# Designing a minibinder against Streptococcus RecO

The target was the DNA repair protein RecO from Streptococcus, in a sequence that may cover only one domain. Its site was a set of strands with a hydrophobic face, bordered by charged and polar side chains.

Target sequence: MLKSITSKGLVLYNRNFRENDKLVKIFTEQAGKRMFFVKHARNSKLNPVIQPLVMADFLMKINDDGLSYIDDYQEIRTFQHINHDLFTMAYATYVVALADASIQDNEIDSALFVFCKKH

Starting minibinder, 86 residues: DEQLKRDAKEATFKVLKREYGYTDEQLKNVSANVIEDDDEEDDNPDIRYVNVMITLGGQENFFYFRFNPKTKVATLESAMTLPSAQ

A model of the two together, with the target as the first chain:
């Protein structure tokens, strides 16, 4: 069953699926780590928000038994400053890898998400 | 529109069991999602597209189906496997 929620989220990675679509893994504050399907991602209004290390407030449809969907976003925040600072980038990469490895796909870990926000 | 969702699940799972050997137990908590606002053009305007994701054995398996609600036939169009986080 798909549940509509609004939640802060951090994009962990994306992968091309089919010619024009993407699968996007997002660590969400309210629903944990989830995989999202984004149709026509390169030409979608969602393109800016599905890049790795982007944070936003996402309006989404969560599926506990499959792929989830992003309806809209607001308050996009990018880690562009992180990309220009090699030390900060290494730290952010470590945090993303830890979050991806430590969190079950459908678990919620508010403490880990708060840690990501602080840094 | 619940009938469409049930028909799509039945048709796609039939293909998954036949072609990939999935068991009913492996599919017990798997959903088939009919894609809304699909702008793909198809010669048949009745066609719907359906996503299925199956997490099994440390991998996430993604399937994209073309589904005809009138004939109740699903055809697999794309599949992809990604490592699951441990």
């Amino acid at each position: 069953m798909l549940k509509s929620i609004t939640s802060k989220g951090l994009v962990l990675y994306n992968r091309n699926f089919r010619e024009n679509d993407k699968l996007v893994k997002i660590f969400t504050e309210q629903a944990g780590k989830r995989m999202f399907f984004v149709k026509h991602a390169r030409n979608s209004k969602l393109n800016p928000v599905i890049q790795p290390l982007v944070m936003a407030d996402f309006l989404m449809k969560i599926n506990d038994d499959g792929l989830s969907y992003i309806d809209d976003y607001q308050e996009i925040r990018t880690f562009q400053h992180i990309n220009h600072d090699l030390f900060t980038m290494a730290y952010a990469t470590y945090v993303v890898a830890l979050a991806d490895a430590s969190i079950q796909d459908n678990e919620i870990d508010s403490a880990l998400f708060v840690f990501c926000k602080k840094h | 529109d619940e009938q469409l969702k049930r028909d799509a699940k039945e048709a796609t799972f039939k293909v998954l069991k036949r072609e990939y050997g999935y068991t009913d137990e492996q599919l017990k908590n798997v959903s088939a999602n009919v894609i809304e606002d699909d702008d793909e053009e198809d010669d048949n305007p009745d066609i719907r597209y359906v996503n299925v994701m199956i997490t099994l054995g440390g991998q996430e398996n993604f399937f994209y189906f073309r589904f005809n609600p009138k004939t109740k036939v699903a055809t697999l169009e794309s599949a992809m496997t990604l490592p699951s986080a441990q």

At the start, the binder's strands laid Met53, Phe62 and Tyr64 across a patch formed by target Phe17, Leu23, Met35 and Leu67. Binder Ser31 and Asn33 met the target loop around Asn63, while an acidic binder loop faced target Arg18, Lys39 and His40.

All structures and binding outcomes here were predicted, and none was measured. Each step made replacements in the baseline, meaning the best design up to that point.

## 1. Ser78Glu

Ser78Glu ranked about the same as the starting design and was not kept. On the binder's third strand, glutamate rested against target Phe17 and Arg18 just as serine had. An acid beside an arginine can form a salt bridge, but none appeared here.

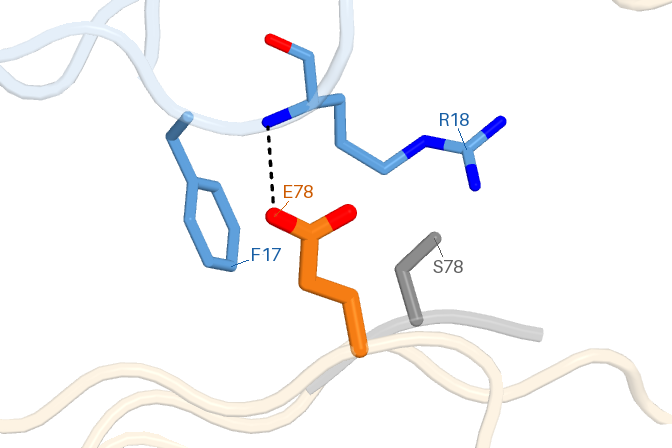
Ser78Glu beside target Phe17 and Arg18, with the old side chain in gray, the new one in orange and target residues in blue. Dashes in these pictures mark polar contacts in a single prediction; the text follows the consensus of the predictions, so the two can differ.

## 2. Asp39Tyr

With Asp39Tyr, the design was less likely to bind, by the model, and the baseline stood. The aspartate, in the binder's acidic loop, had lain against target His40 and hydrogen-bonded to it. The tyrosine could not be placed reliably, so the loss of that small polar partner was only a possible explanation.

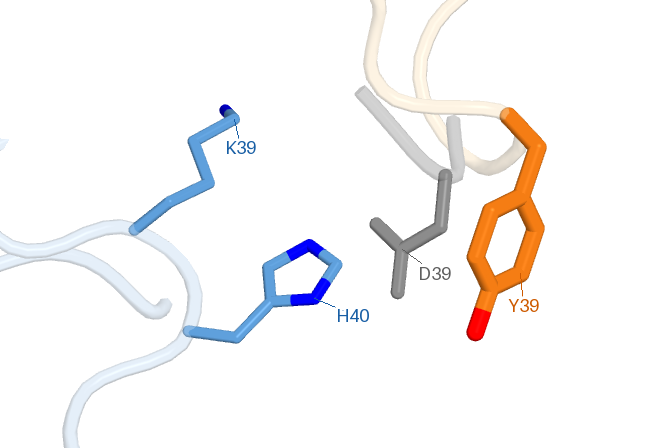
Asp39Tyr with target Lys39 and His40.

## 3. Phe62Val + Ser84Ala

The calculation favored Phe62Val + Ser84Ala, and the pair entered the baseline. On the second strand, valine kept the phenylalanine's contacts with target Phe17, Leu23 and Leu67 but no longer reached Met35. In the binder's tail, Ser84 had only grazed target Asp105, whereas Ala84 made a backbone hydrogen bond to target Lys25.

Elsewhere, binder Ile35 gained contact with target Phe37, and the salt bridge to target Arg18 passed from binder Glu40 to Glu41. A smaller central side chain may have let the sheet settle better, although neither replacement was tested alone.

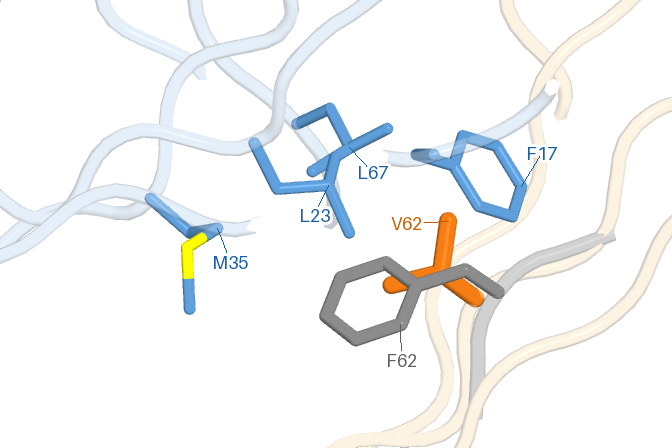
Phe62Val with target Phe17, Leu23, Met35 and Leu67.

## 4. Ala85Asn

Predicted affinity was higher with Ala85Asn, which was carried forward. This tail position went from brushing target Asp100 and Ala101 to brushing target Lys33. A polar amide may have suited the charged rim better than a methyl group, but such faint contacts did not explain the gain.

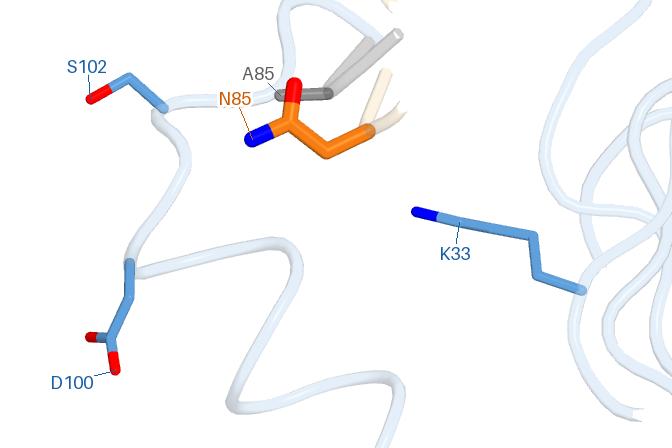
Ala85Asn with target Lys33, Asp100 and Ser102.

## 5. Thr12Val

Thr12Val left the ranking essentially unchanged and was set aside. The position lay in the binder's first helix, where neither residue made lasting contact with the target. Exchanging a hydroxyl for a methyl preserved the branched shape and apparently mattered little to the interface.

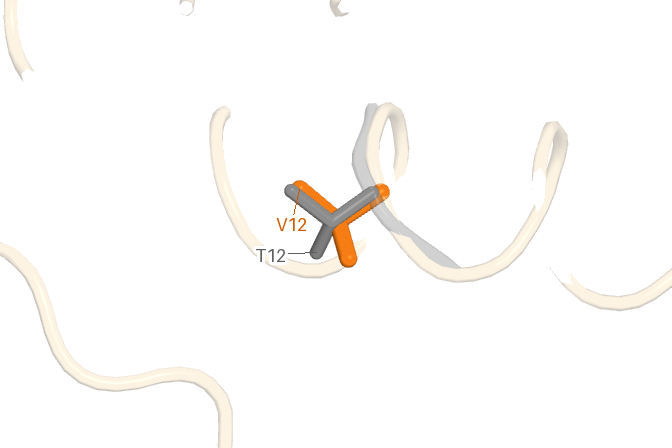
Thr12Val, with no target residue near enough to be drawn.

## 6. Ala79Glu

The calculation was indifferent to Ala79Glu, so alanine stayed. Either residue at this third-strand position only skimmed target Phe17, and the added charge found no partner. Binder Glu41 also came near the like-charged target Asp21, with no evident net cost.

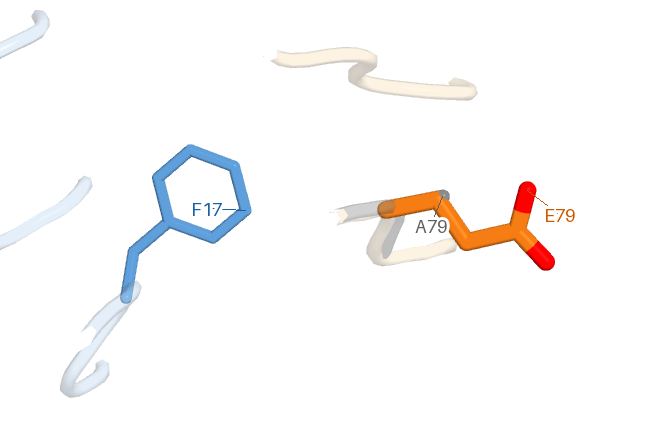
Ala79Glu with target Phe17.

## 7. Val30Pro + Glu60Ala

Val30Pro + Glu60Ala ranked about level with the baseline and was not adopted. Loop position 30 remained at the fringe of target Asp65, though binder Ser31 stopped resting against that residue. On the second strand, alanine gave up the salt bridge from binder Glu60 to target Lys25. That bridge seemed dispensable, as charge pairs exposed to water often are, unless the proline made up for its loss.

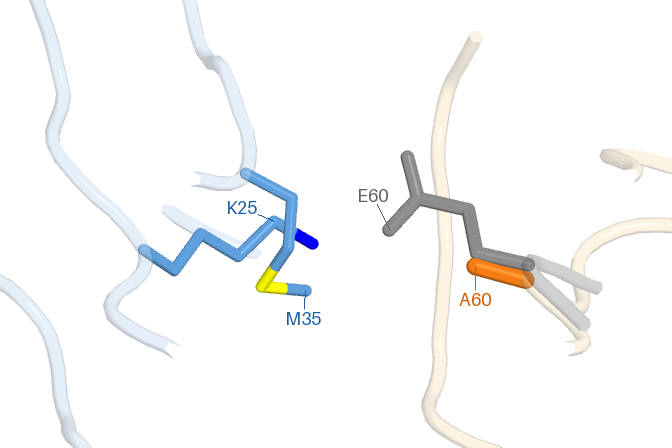
Glu60Ala with target Lys25 and Met35.

## 8. Ser78Ile + Leu82Phe

Ser78Ile + Leu82Phe ranked far worse, and both third-strand replacements were dropped. Isoleucine kept the serine's contact with target Arg18 but lost Phe17. Phenylalanine retained the leucine's contacts with target Arg15 and Leu23 and added Met35.

Other contacts shifted too. Binder Asn33 lost its hydrogen bond to the backbone of target Leu67, and binder Glu41 its salt bridge to target Arg18, although binder Asp39 and Tyr64 gained polar contacts. The added bulk may have disturbed how the sheet sat, but neither replacement could be singled out.

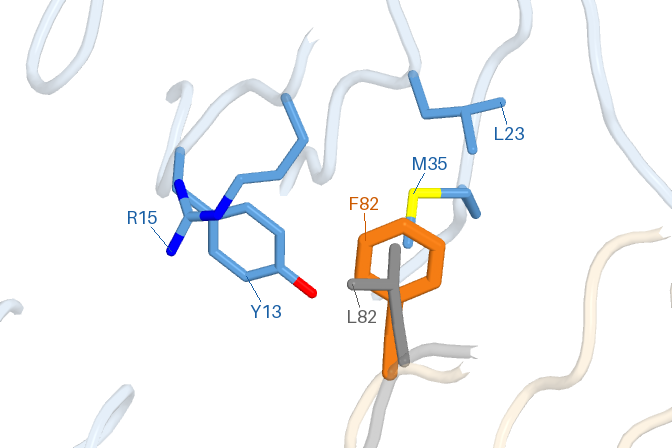
Leu82Phe with target Tyr13, Arg15, Leu23 and Met35.

## 9. Ser31Asn + Asp37Lys

Ser31Asn + Asp37Lys was strongly disfavored by the calculation and went no further. Binder Ser31 had hydrogen-bonded to target Asn63 and the backbone of Asp65, while binder Asp37 had lightly touched target Lys39. Neither new loop residue had a dependable modelled position. Asparagine may have been too large for the serine's niche, or lysine may have been repelled by the target's basic edge.

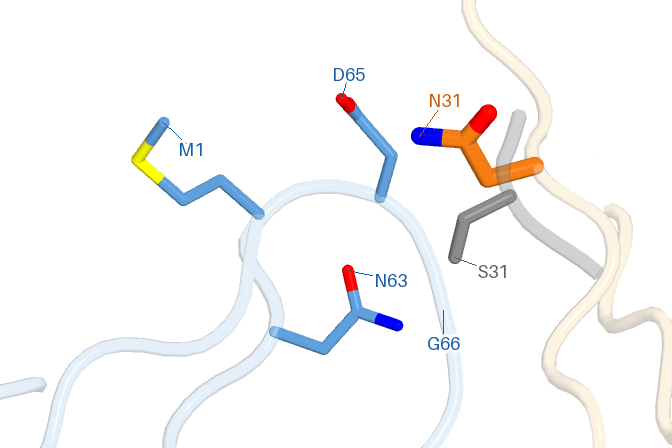
Ser31Asn with target Met1, Asn63, Asp65 and Gly66.

## 10. Val30Tyr

Val30Tyr lowered the predicted affinity, so the baseline kept valine. Both side chains made only glancing contact with target Asp65. However, the neighboring binder Ser31 lost its hydrogen bond to target Asn63 and part of its bonding to the Asp65 backbone. The large ring probably acted indirectly, by unsettling the loop.

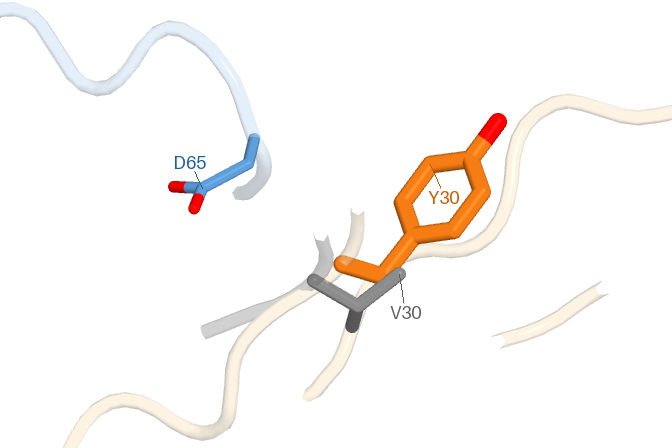
Val30Tyr with target Asp65.

## 11. Gln86Met

With Gln86Met, the design was about as likely to bind as before, by the model, and glutamine was retained. The binder's last residue kept its backbone hydrogen bond to target Tyr13 and added another to Asp100, while binder Glu41 lost its salt bridge to target Arg18. Because the terminal contacts ran through the backbone, the side chain may have mattered little.

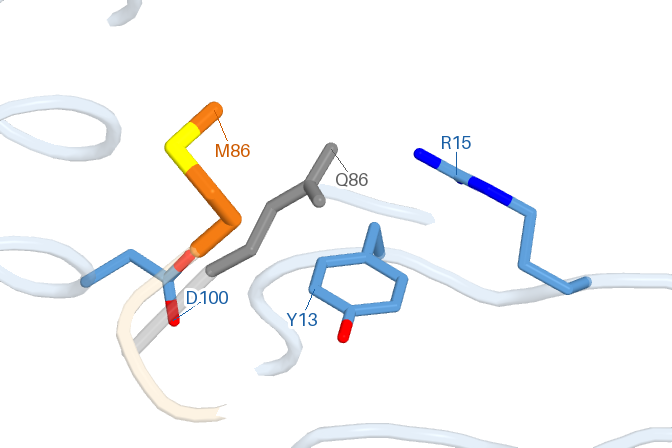
Gln86Met with target Tyr13, Arg15 and Asp100.

## 12. Asp37Ser + Val62Tyr

Predicted affinity was much lower for Asp37Ser + Val62Tyr, and the baseline was unchanged. Serine gave up the aspartate's marginal contact with target Lys39. Tyrosine touched target Phe17, Leu23 and Leu67, as valine had, and also reached Met35. Meanwhile, binder Met53 lost contact with target Met35, and binder Ser31 lost its hydrogen bond to target Asn63.

Together with step 3, this suggested that an aromatic ring at position 62 crowded the interface, though removing an acid from the loop may also have contributed.

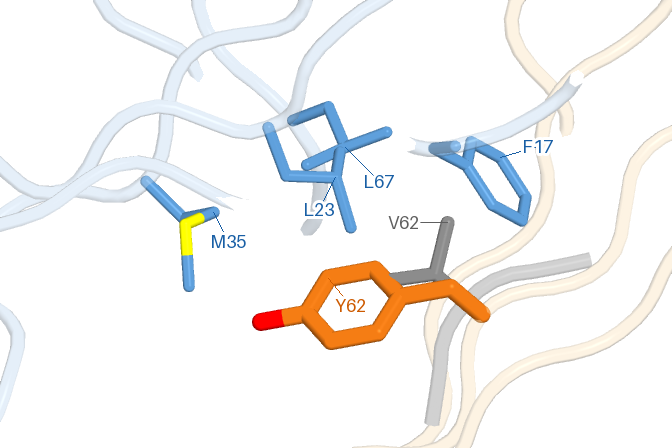
Val62Tyr with target Phe17, Leu23, Met35 and Leu67.

## 13. Ile35Leu + Ser78Glu

Ile35Leu + Ser78Glu ranked better and became the new baseline. At loop position 35, isoleucine had touched target Phe37, and leucine reached Tyr69 as well. Binder Glu78 kept the serine's contacts with target Phe17 and Arg18. Ser78Glu alone had made little difference in step 1, which pointed toward leucine, whose branch lies farther from the backbone. That test used an earlier baseline, however, so a joint effect remained possible.

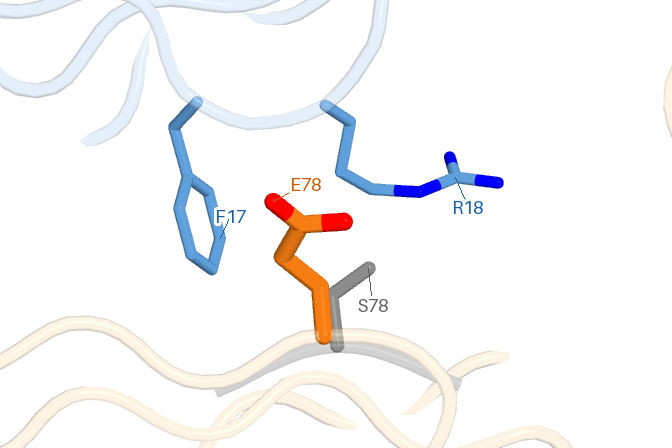
Ser78Glu with target Phe17 and Arg18.

## 14. Glu41Gln + Asn51Trp

Glu41Gln + Asn51Trp made the design far less likely to bind, by the model, and was discarded. In this baseline, binder Glu41 had no persistent target partner, while Asn51 on the first strand lay against target Leu67. The placement of both new residues was uncertain. Tryptophan may have been too large for the space, but the loop's lost charge could not be excluded as a cause.

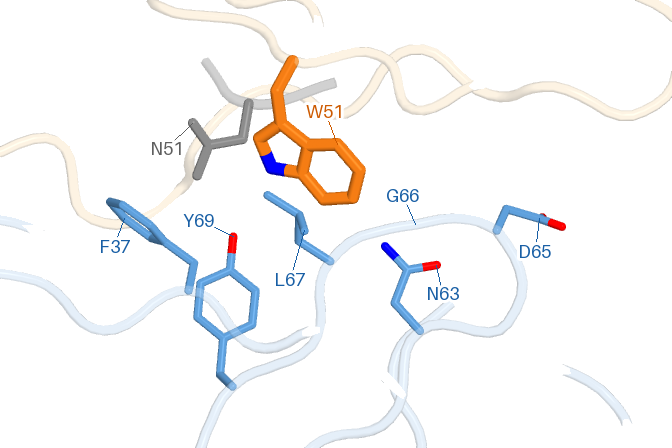
Asn51Trp with target Phe37, Asn63, Asp65, Gly66, Leu67 and Tyr69.

## 15. Asn29Asp + Glu41Met

The calculation disfavored Asn29Asp + Glu41Met, and neither was kept. Loop position 29 stayed in faint contact with target Asp65, and position 41 had no stable partner before or after. Binder Glu78 even gained a hydrogen bond to the backbone of target Arg18, so the contacts did not explain the decline. Charge may have, since the pair added an acid near target Asp65 and removed one from the loop facing the basic edge.

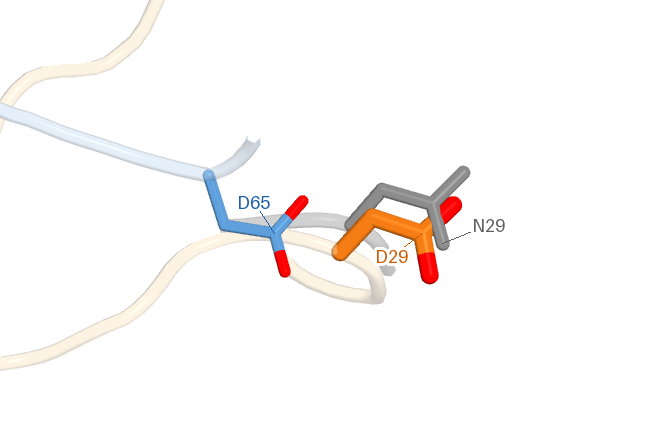
Asn29Asp with target Asp65.

## 16. Ser31Arg + Glu78Asp

Ser31Arg + Glu78Asp ranked far worse than the baseline, which stayed in place. Binder Ser31 had been bonded to target Asn63 and Asp65, and binder Glu78 had leaned on target Phe17 and Arg18. The model gave no trustworthy arrangement for either replacement. As in step 9, a larger residue at position 31 was a plausible cause, although shortening the acid at 78 may also have hurt.

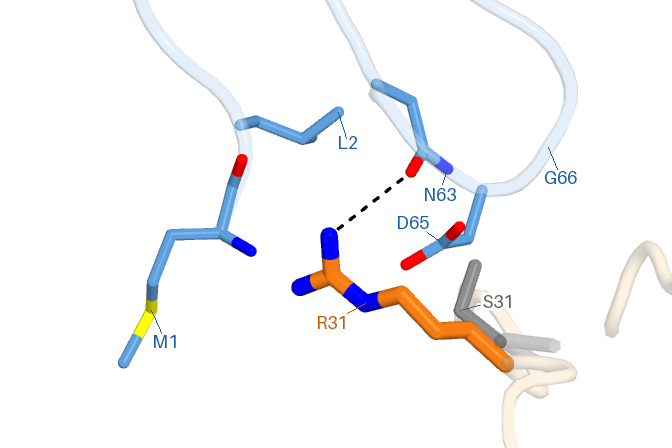
Ser31Arg with target Met1, Leu2, Asn63, Asp65 and Gly66.

## 17. Asn33Asp

Asn33Asp raised the predicted affinity and was kept. In this binder loop, aspartate preserved the hydrogen bonds to target Asn63 and Tyr69, lost the bond to the Leu67 backbone, and settled against Tyr69. Binder Asn51 also gained contact with target Phe37, and binder Asn85 made a backbone hydrogen bond to target Lys33. A carboxylate is a stronger acceptor than an amide of similar size, which may have suited the target's donors here.

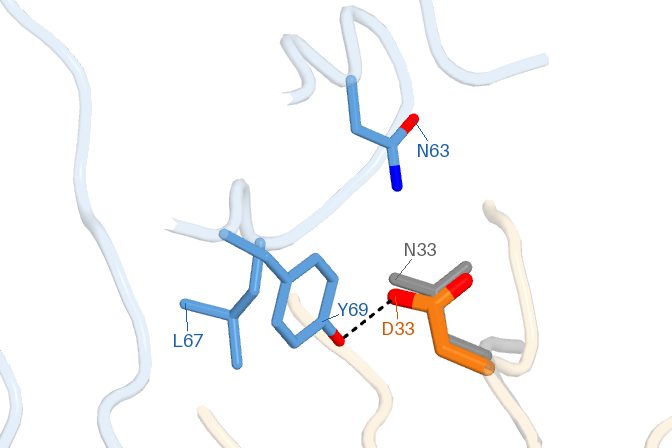
Asn33Asp with target Asn63, Leu67 and Tyr69.

## The final design

The best design came from step 17 and carried Asn33Asp + Ile35Leu + Phe62Val + Ser78Glu + Ser84Ala + Ala85Asn. It ranked far better than the start, and its interface was predicted with confidence.

Final sequence: DEQLKRDAKEATFKVLKREYGYTDEQLKNVSADVLEDDDEEDDNPDIRYVNVMITLGGQENVFYFRFNPKTKVATLEEAMTLPANQ

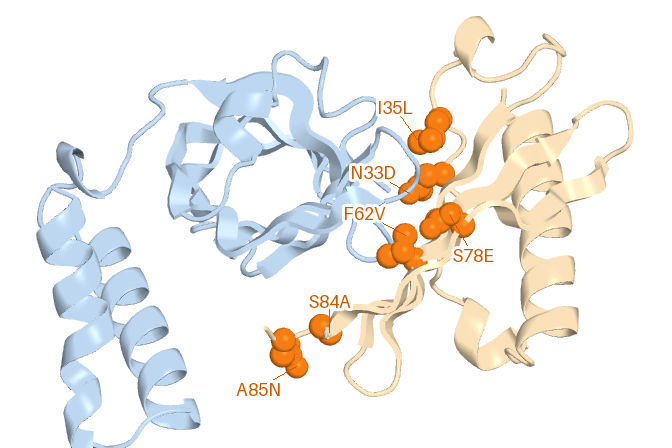
The whole final complex, with the target in pale blue, the binder in pale orange and side chains that differ from the start as orange spheres.

## What the target wanted from a binder

At the center, the predictions favored hydrophobic side chains of moderate size. Binder Met53, Val62, Met80 and Leu82 covered target Phe17, Leu23, Met35 and Leu67, while binder Leu35 met target Phe37 and Tyr69. Binder Tyr64, which was never varied, combined aromatic packing with a hydrogen bond to target Lys39.

At the edges, they favored small polar residues: serine at binder position 31 for target Asn63 and Asp65, and aspartate at 33 for target Asn63 and Tyr69. Binder acids Asp38, Glu41 and Glu78 faced target Arg18, Lys39 and His40. The backbone of binder residues 83 to 85 bonded to target Lys25 and Lys33, with asparagine preferred over alanine at 85.

The predictions argued against larger residues at binder positions 31 and 51, aromatic rings at 30, 62 and 82, and removing acids from the loop spanning 37 to 41. Most of these warnings came from paired replacements and remained tentative, with only Val30Tyr and Asp39Tyr disfavored on their own.